# Nanobody edits against a cupin domain protein

The binder, a nanobody, covers a patch of strands and adjoining loops on a cupin domain-containing protein from Desulfovibrionaceae. This surface combines nonpolar side chains, an accessible strand backbone and several glutamates. All structures and outcomes described here are computed, not measured.

Target sequence: MKADLPAMISKLPEISMPMEEVKGYLIQGQTNQAIFFIAKAGTLLPDHTHAAQWGIIIDGEFEITINGKKTLYRKGDSYFIPENTVHSGYYVTDVISFDVFDDKNKFHIKP

Starting nanobody sequence: EVQLQASGGGLVQAGGSLRLSCAASGRTSSIFAMAWFRQAPGKEREFVTAITIEGGYTSYTDSVKGRFTISRDNAKNTVYLEMNSLKPEDTAVYYCATLNDGPYGNVRKPEDYDYWGQGTQVTVSS

This is the structural model for those sequences.
């Protein structure tokens, strides 16, 4: 895996995730949540929906399936997933991404 | 409801090669990835390699990179493991397994795999 996020990012509040292979660090907005994600290669995210999501790959390769269409995103690529759109994901490599969710309450800080 | 048949194991000299195959039958439409794990006597089962069915993305444990190659024949629902430059430490029972789509999972975690083959012995002598 390439180097971890710098301390100023990894000291942000860590969110609860359903699996340990994905970690997230939260910047809480008034109407949205921005997350730095670190994900291990080989992780499968199942089909799900939520409020609109924009993201950008900081490092690695991440395949996102949106309504059955698979697209591989690499460093510098961004993606937009509209509200209530079924999507899934597969982390081809270790990935660092930055994602913004149009929901101020989607993620919760670890106790 | 998925059955896996692994074959191709045997005894080889160090530096030699083997080709394993694993054929899947039954309800194969739900398979997200197929993988090879191995278990040496007295050791825990460890990840060797995996391939995703649709995208063909491969993953390898570090000790086999450059020596082992996983591939898939979609028409036969079969995965192959080409093992080259074999070393005595590669000696193990090799198991194939399938990971279904649906829940969260990781292709390197044996506990996330749903169906397992019976294994095939690979023995590498010096």
């Amino acid at each position: 895996m390439k180097a971890d996020l710098p301390a100023m990012i990894s000291k942000l509040p860590e969110i609860s995730m359903p699996m340990e292979e994905v970690k997230g660090y939260l910047i809480q907005g008034q109407t949205n949540q921005a997350i730095f994600f670190i994900a291990k290669a080989g992780t499968l995210l199942p089909d799900h929906t939520h409020a609109a999501q924009w993201g950008i790959i900081i490092d690695g390769e991440f395949e996102i399936t949106i309504n059955g269409k698979k697209t591989l995103y690499r460093k510098g690529d961004s993606y937009f997933i509209p509200e209530n759109t079924v999507h899934s994901g597969y982390y081809v490599t270790d990935v660092i991404s930055f994602d913004v969710f149009d929901d101020k309450n989607k993620f919760h800080i670890k106790p | 409801e998925v059955q896996l048949q692994a074959s191709g194991g045997g005894l080889v000299q160090a530096g030699g090669s083997l080709r394993l195959s694993c054929a899947a039958s039954g309800r194969t439409s739900s398979i997200f990835a197929m993988a090879w794990f191995r278990q040496a006597p007295g050791k825990e089962r460890e990840f060797v390699t995996a391939i995703t069915i649709e995208g063909g993305y491969t993953s390898y444990t570090d000790s086999v990179k450059g020596r082992f190659t996983i591939s898939r024949d979609n028409a036969k629902n079969t995965v192959y493991l080409e093992m080259n430059s074999l070393k005595p430490e590669d000696t193990a029972v090799y198991y194939c397994a399938t990971l279904n789509d649906g829940p969260y999972g990781n292709v390197r975690k044996p506990e996330d795999y749903d169906y397992w083959g019976q294994g095939t012995q690979v023995t590498v002598s010096s």

Numbering is sequential along each chain, not by an antibody scheme, and residues belong to the binder unless assigned to the target. Initially, F32 in CDR1 rests on target L44 and Y90. In CDR2, T52 and Y57 also meet target Y90, while E54 forms a salt bridge with target K70. In CDR3, Y104 through V107 lie along the target strand containing G42 to L45, and K109 pairs with target E21. Each variant is built on and compared with the baseline, the best design so far.

Variant 1. Swapping in D101I and G102I is predicted to weaken binding. These CDR3 positions only graze target L44 and P46, respectively, before and after. The added nonpolar bulk gains no packing, although the contacts do not explain the decline.

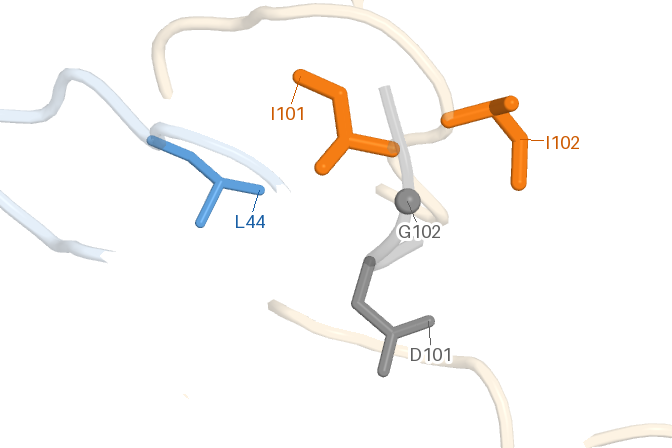
D101I and G102I near target L44, with old side chains in gray, new ones in orange and target residues in blue. Dashes in these pictures mark polar contacts in a single prediction; the description keeps to bonds found in a majority of the models.

Variant 2. With D101R and R108F, the complex is expected to form more readily. In CDR3, R108 merely brushes target A41, whereas F108 lies against target A41 and G42, small residues that plausibly leave room for a flat ring. R101 gives up a faint contact with target L44. Neither edit is tested alone, and both enter the baseline.

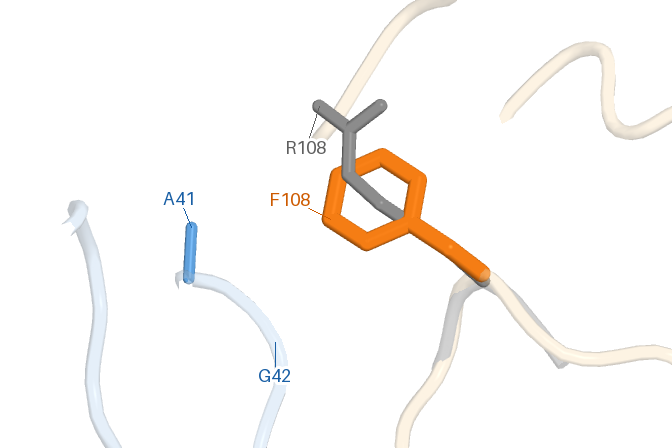
R108F beside target A41 and G42.

Variant 3. With F32W and K109L, the modelled complex seems far more loosely bound. W32 keeps target L44 but trades target Y90 for P46, while L99 gains target L44 and V107 loses target Y90. Leucine cannot make the salt bridges that K109 forms with target E20 and E21 in the baseline, a likely part of the cost.

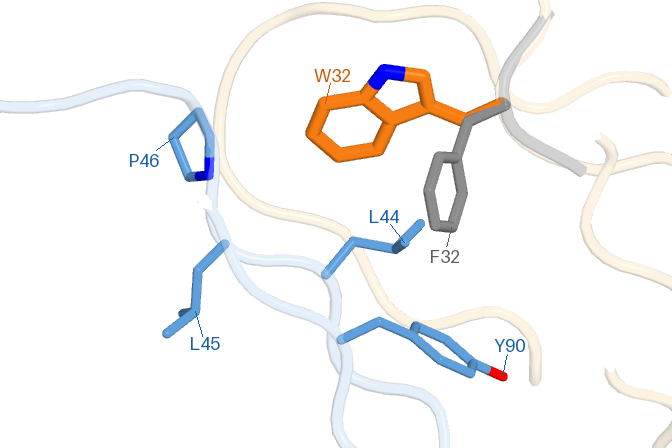
F32W with target L44, L45, P46 and Y90.

Variant 4. Introducing T52L and N106Y is predicted to leave a much weaker binder. No reliable bound arrangement emerges, so the new contacts are unknown. In the baseline, T52 meets target Y90, and N106 hydrogen-bonds to target T43 and the backbone of target A41. Larger side chains may not fit these sites.

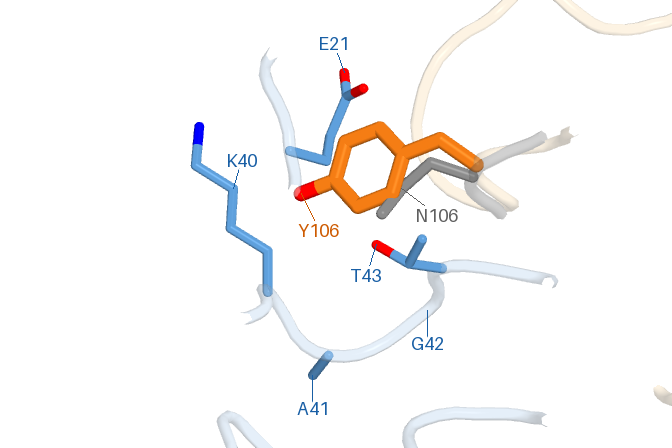
N106Y among target E21, K40, A41, G42 and T43.

Variant 5. After Y57H and F108E, the complex is expected to form far less readily. The nanobody's placement is uncertain. Y57 normally hydrogen-bonds to target E63 and covers target Y90 and V92, a span histidine may not manage. Glutamate at 108 also puts a charge where a ring lay against target A41 and G42.

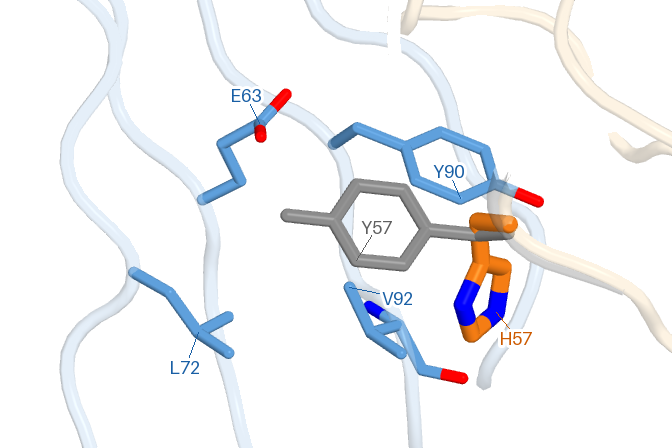
Y57H overlaid on the baseline pose, with target E63, L72, Y90 and V92.

Variant 6. With Y57R and K109N, the modelled complex appears much looser. R57 forms a salt bridge with target E63 and lies against target L72, Y90 and V92, preserving much of the tyrosine's role. N109 has no lasting target contact. As in variant 3, losing the lysine's salt bridges may matter, though that edit is not isolated.

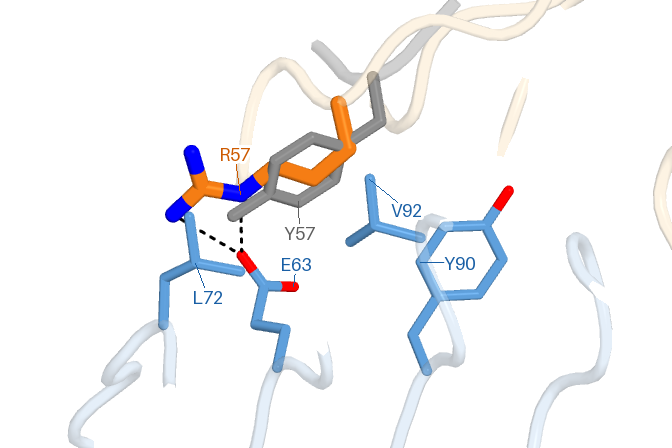
Y57R with target E63, L72, Y90 and V92.

Variant 7. Swapping in S59T and N106H is predicted to weaken binding greatly. Position 59 in CDR2 still only skims target Y90, and H106 retains the asparagine's hydrogen bonds and packing partners. F108, however, loses its hold on target A41 and G42, suggesting that an edit can keep its own contacts while disturbing a neighbour's.

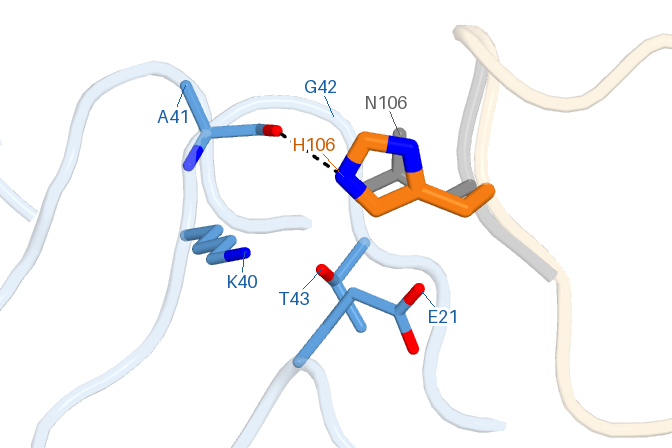
N106H among target E21, K40, A41, G42 and T43.

Variant 8. Following Y104S and N106W, the complex is expected to form much less readily. There is no dependable bound structure to inspect. Serine is probably too small to replace Y104 against the nonpolar patch of target P18, M19, L45 and P46, while tryptophan may crowd the site of N106.

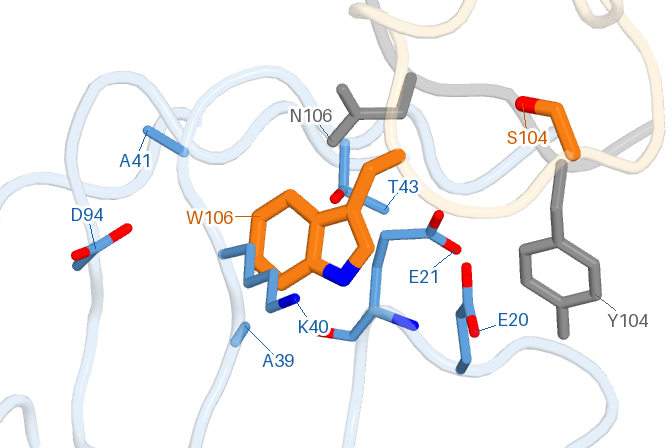
Y104S and N106W overlaid on the baseline pose, with target residues including E20, E21, A41 and T43.

Variant 9. With G102M and G105Q, the computed complex seems far more loosely bound. Its geometry is unresolved. In the baseline, G102 grazes target P46, while G105 makes a backbone-to-backbone hydrogen bond with target L44. Such a close approach may leave no space for a side chain at 105.

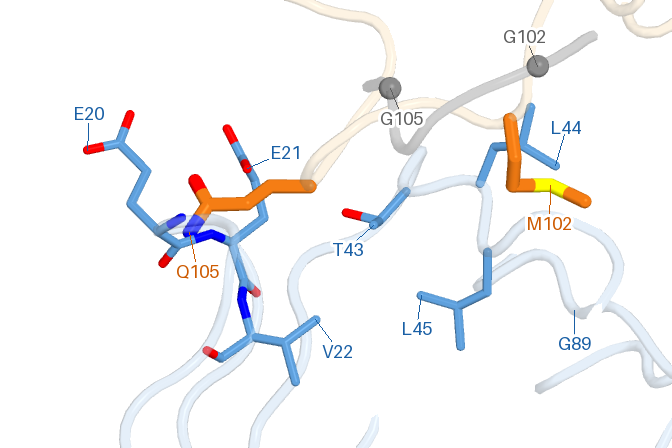
G102M and G105Q overlaid on the baseline pose, with target residues including T43, L44 and L45.

Variant 10. Introducing F32Y and Y104R is predicted to give a far weaker binder. The nanobody cannot be placed with confidence. Both edits add polarity to largely nonpolar contacts, which may be costly: a hydroxyl where F32 meets target L44 and Y90, and a charge where Y104 covers the patch around target M19.

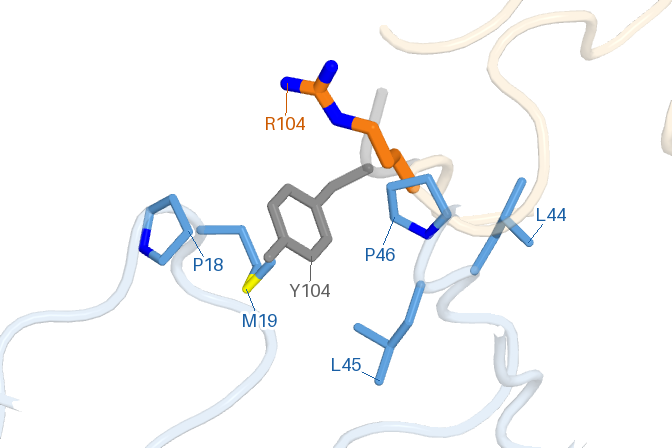
Y104R overlaid on the baseline pose, with target P18, M19, L44, L45 and P46.

Variant 11. After F32P and S59N, the complex is expected to form less readily. P32 keeps target L44 but no longer reaches target Y90, while N59 turns a marginal contact with that tyrosine into a hydrogen bond. The new bond apparently does not offset the lost aromatic packing or proline's constraint on the loop.

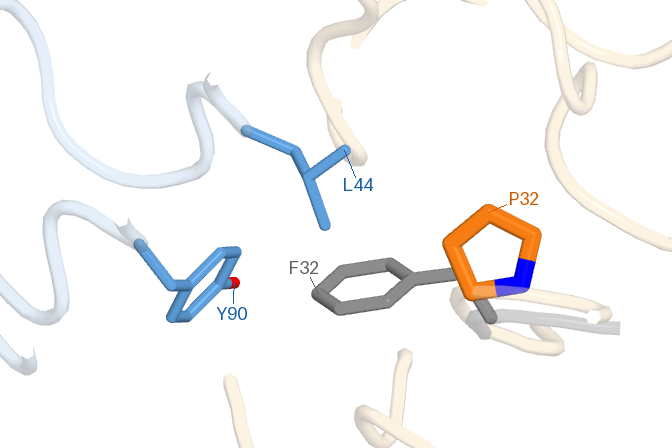
F32P beside target L44 and Y90.

Variant 12. With Y57K and G105T, the modelled complex appears much more loosely held. No trustworthy contacts can be assigned. Lysine could pair with target E63 but lacks the ring that covers target Y90 and V92. Branched threonine may obstruct the backbone approach to target L44.

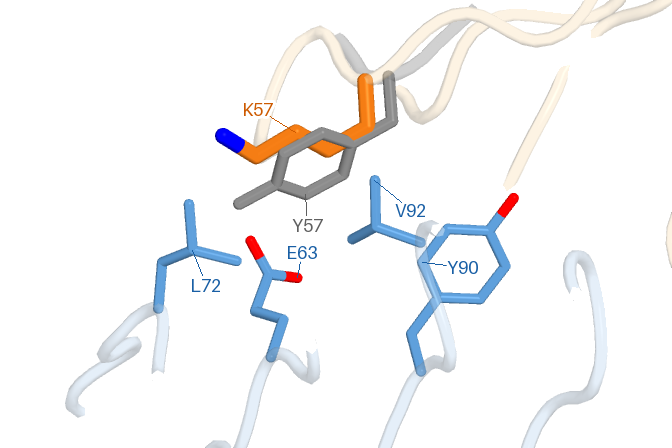
Y57K with target E63, L72, Y90 and V92.

Variant 13. Swapping in G102K and F108L is predicted to weaken binding. K102 only brushes target L44, and L108 retains just a faint contact with target A41, consistent with a ring suiting that site better. Nearby, P103 gains packing against target P46, while N106 loses it against target E21.

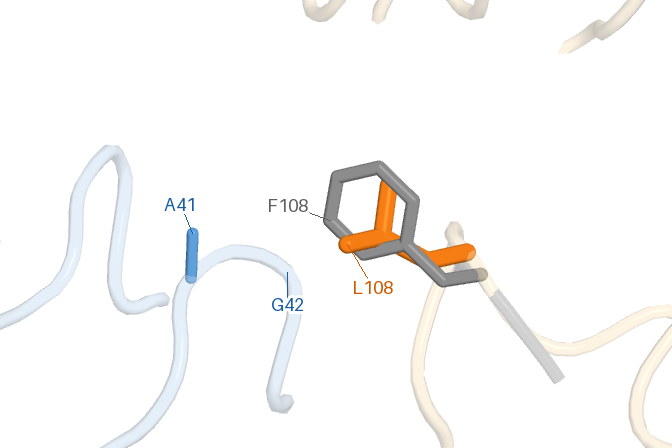
F108L beside target A41 and G42.

Variant 14. Following Y57M and G105D, the complex is expected to form far less readily. The binding mode is uncertain. Methionine lacks the hydroxyl that tyrosine offers target E63, and aspartate adds bulk and charge where glycine meets the backbone of target L44. Either could contribute.

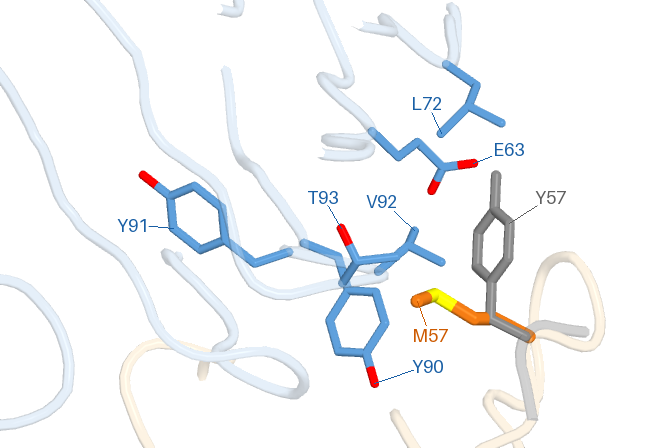
Y57M overlaid on the baseline pose, with target residues including E63, L72, Y90 and V92.

Variant 15. With F32S and T52I, the computed complex seems more loosely bound. S32 loses target Y90 and scarcely reaches target L44. I52 now contacts both, and L99 gains target L44, but V107 loses target Y90. The neighbouring aliphatic side chains appear to be an incomplete substitute for the ring.

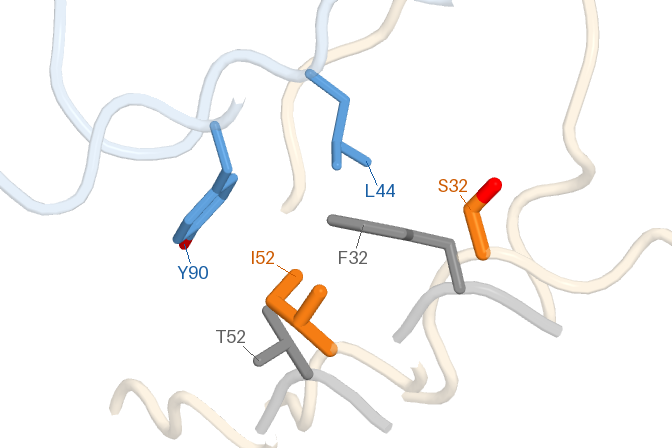
F32S and T52I beside target L44 and Y90.

Variant 16. Introducing S59L and G102D is predicted to leave a much weaker binder. L59 makes only glancing contacts with target A41, G42, Y90 and V92, and D102 stays marginal at target P46. The nanobody shifts, separating V107 from target Y90 and F108 from target G42, possibly because leucine crowds that area.

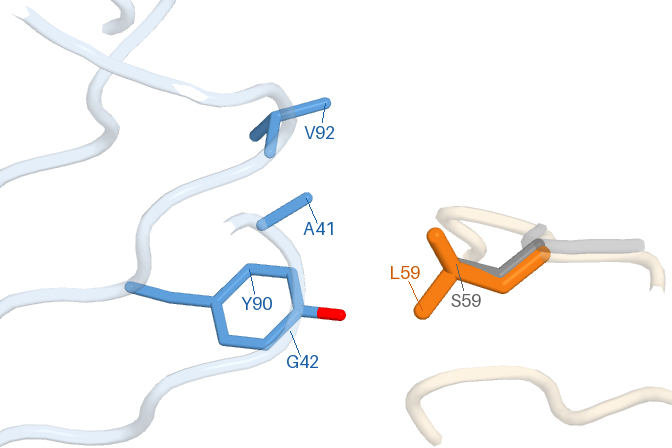
S59L with target A41, G42, Y90 and V92.

Variant 17. After V107A and F108Y, the complex is expected to form much less readily. A107 keeps the backbone hydrogen bond to target G42 but loses valine's packing against target G42 and Y90. Y108 retains the phenylalanine's contacts, so the smaller side chain at 107 is the likelier cause, although the added hydroxyl cannot be excluded.

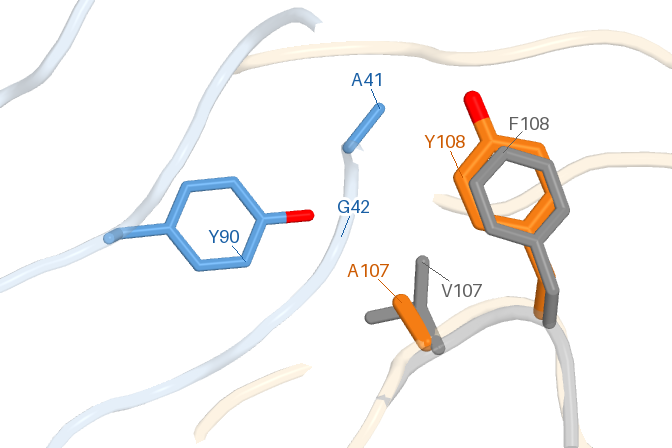
V107A and F108Y with target A41, G42 and Y90.

Variant 18. With N100D and P103R, the modelled complex seems more tightly bound. Both CDR3 positions remain peripheral, with 100 grazing target L44 and 103 grazing target L44 and P46. The contacts therefore do not explain the gain. Both edits enter the baseline.

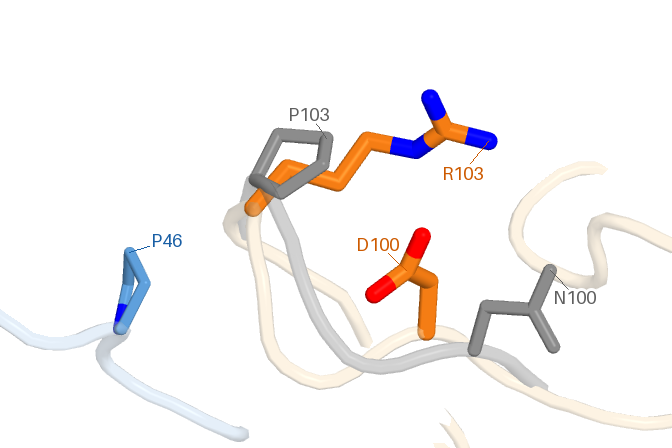
N100D and P103R near target P46.

The best design is variant 18, which carries N100D, D101R, P103R and R108F and is predicted to bind far better than the starting nanobody. Its confidently modelled interface keeps the original contacts and adds F108 against target A41 and a salt bridge from K109 to target E20.

Final sequence: EVQLQASGGGLVQAGGSLRLSCAASGRTSSIFAMAWFRQAPGKEREFVTAITIEGGYTSYTDSVKGRFTISRDNAKNTVYLEMNSLKPEDTAVYYCATLDRGRYGNVFKPEDYDYWGQGTQVTVSS

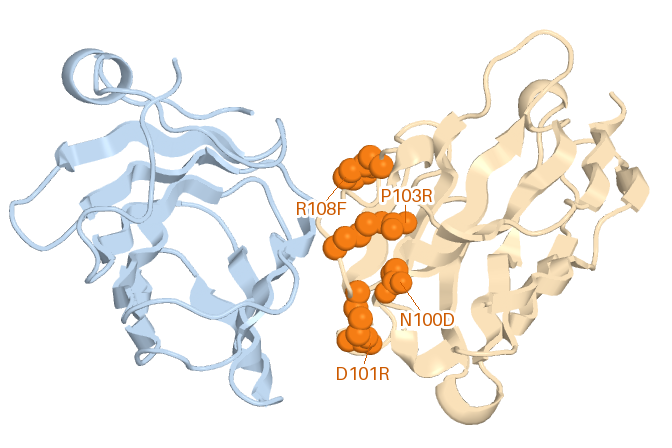
The final complex, with the target in pale blue, the binder in pale orange and side chains that differ from the start as orange spheres.

Because the edits come in pairs, the preferences at single positions are inferences. The predictions favor aromatic side chains over this target's nonpolar surfaces: F32 on target L44 and Y90, Y57 spanning target E63 and Y90, Y104 on the patch around target M19, and F108 on target A41. Along the target strand they favor glycine at 105 for backbone pairing, a compact hydrogen-bonding asparagine at 106, and valine at 107 to reach target Y90. The favored design also keeps T52 against target Y90, K109 paired with target E20 and E21, and the unedited E54 paired with target K70. The predictions argue against adding bulk at 105 or 106, removing the rings, shortening 107 or neutralizing 109, and favor edits at the margins of CDR3 that leave the central contacts intact.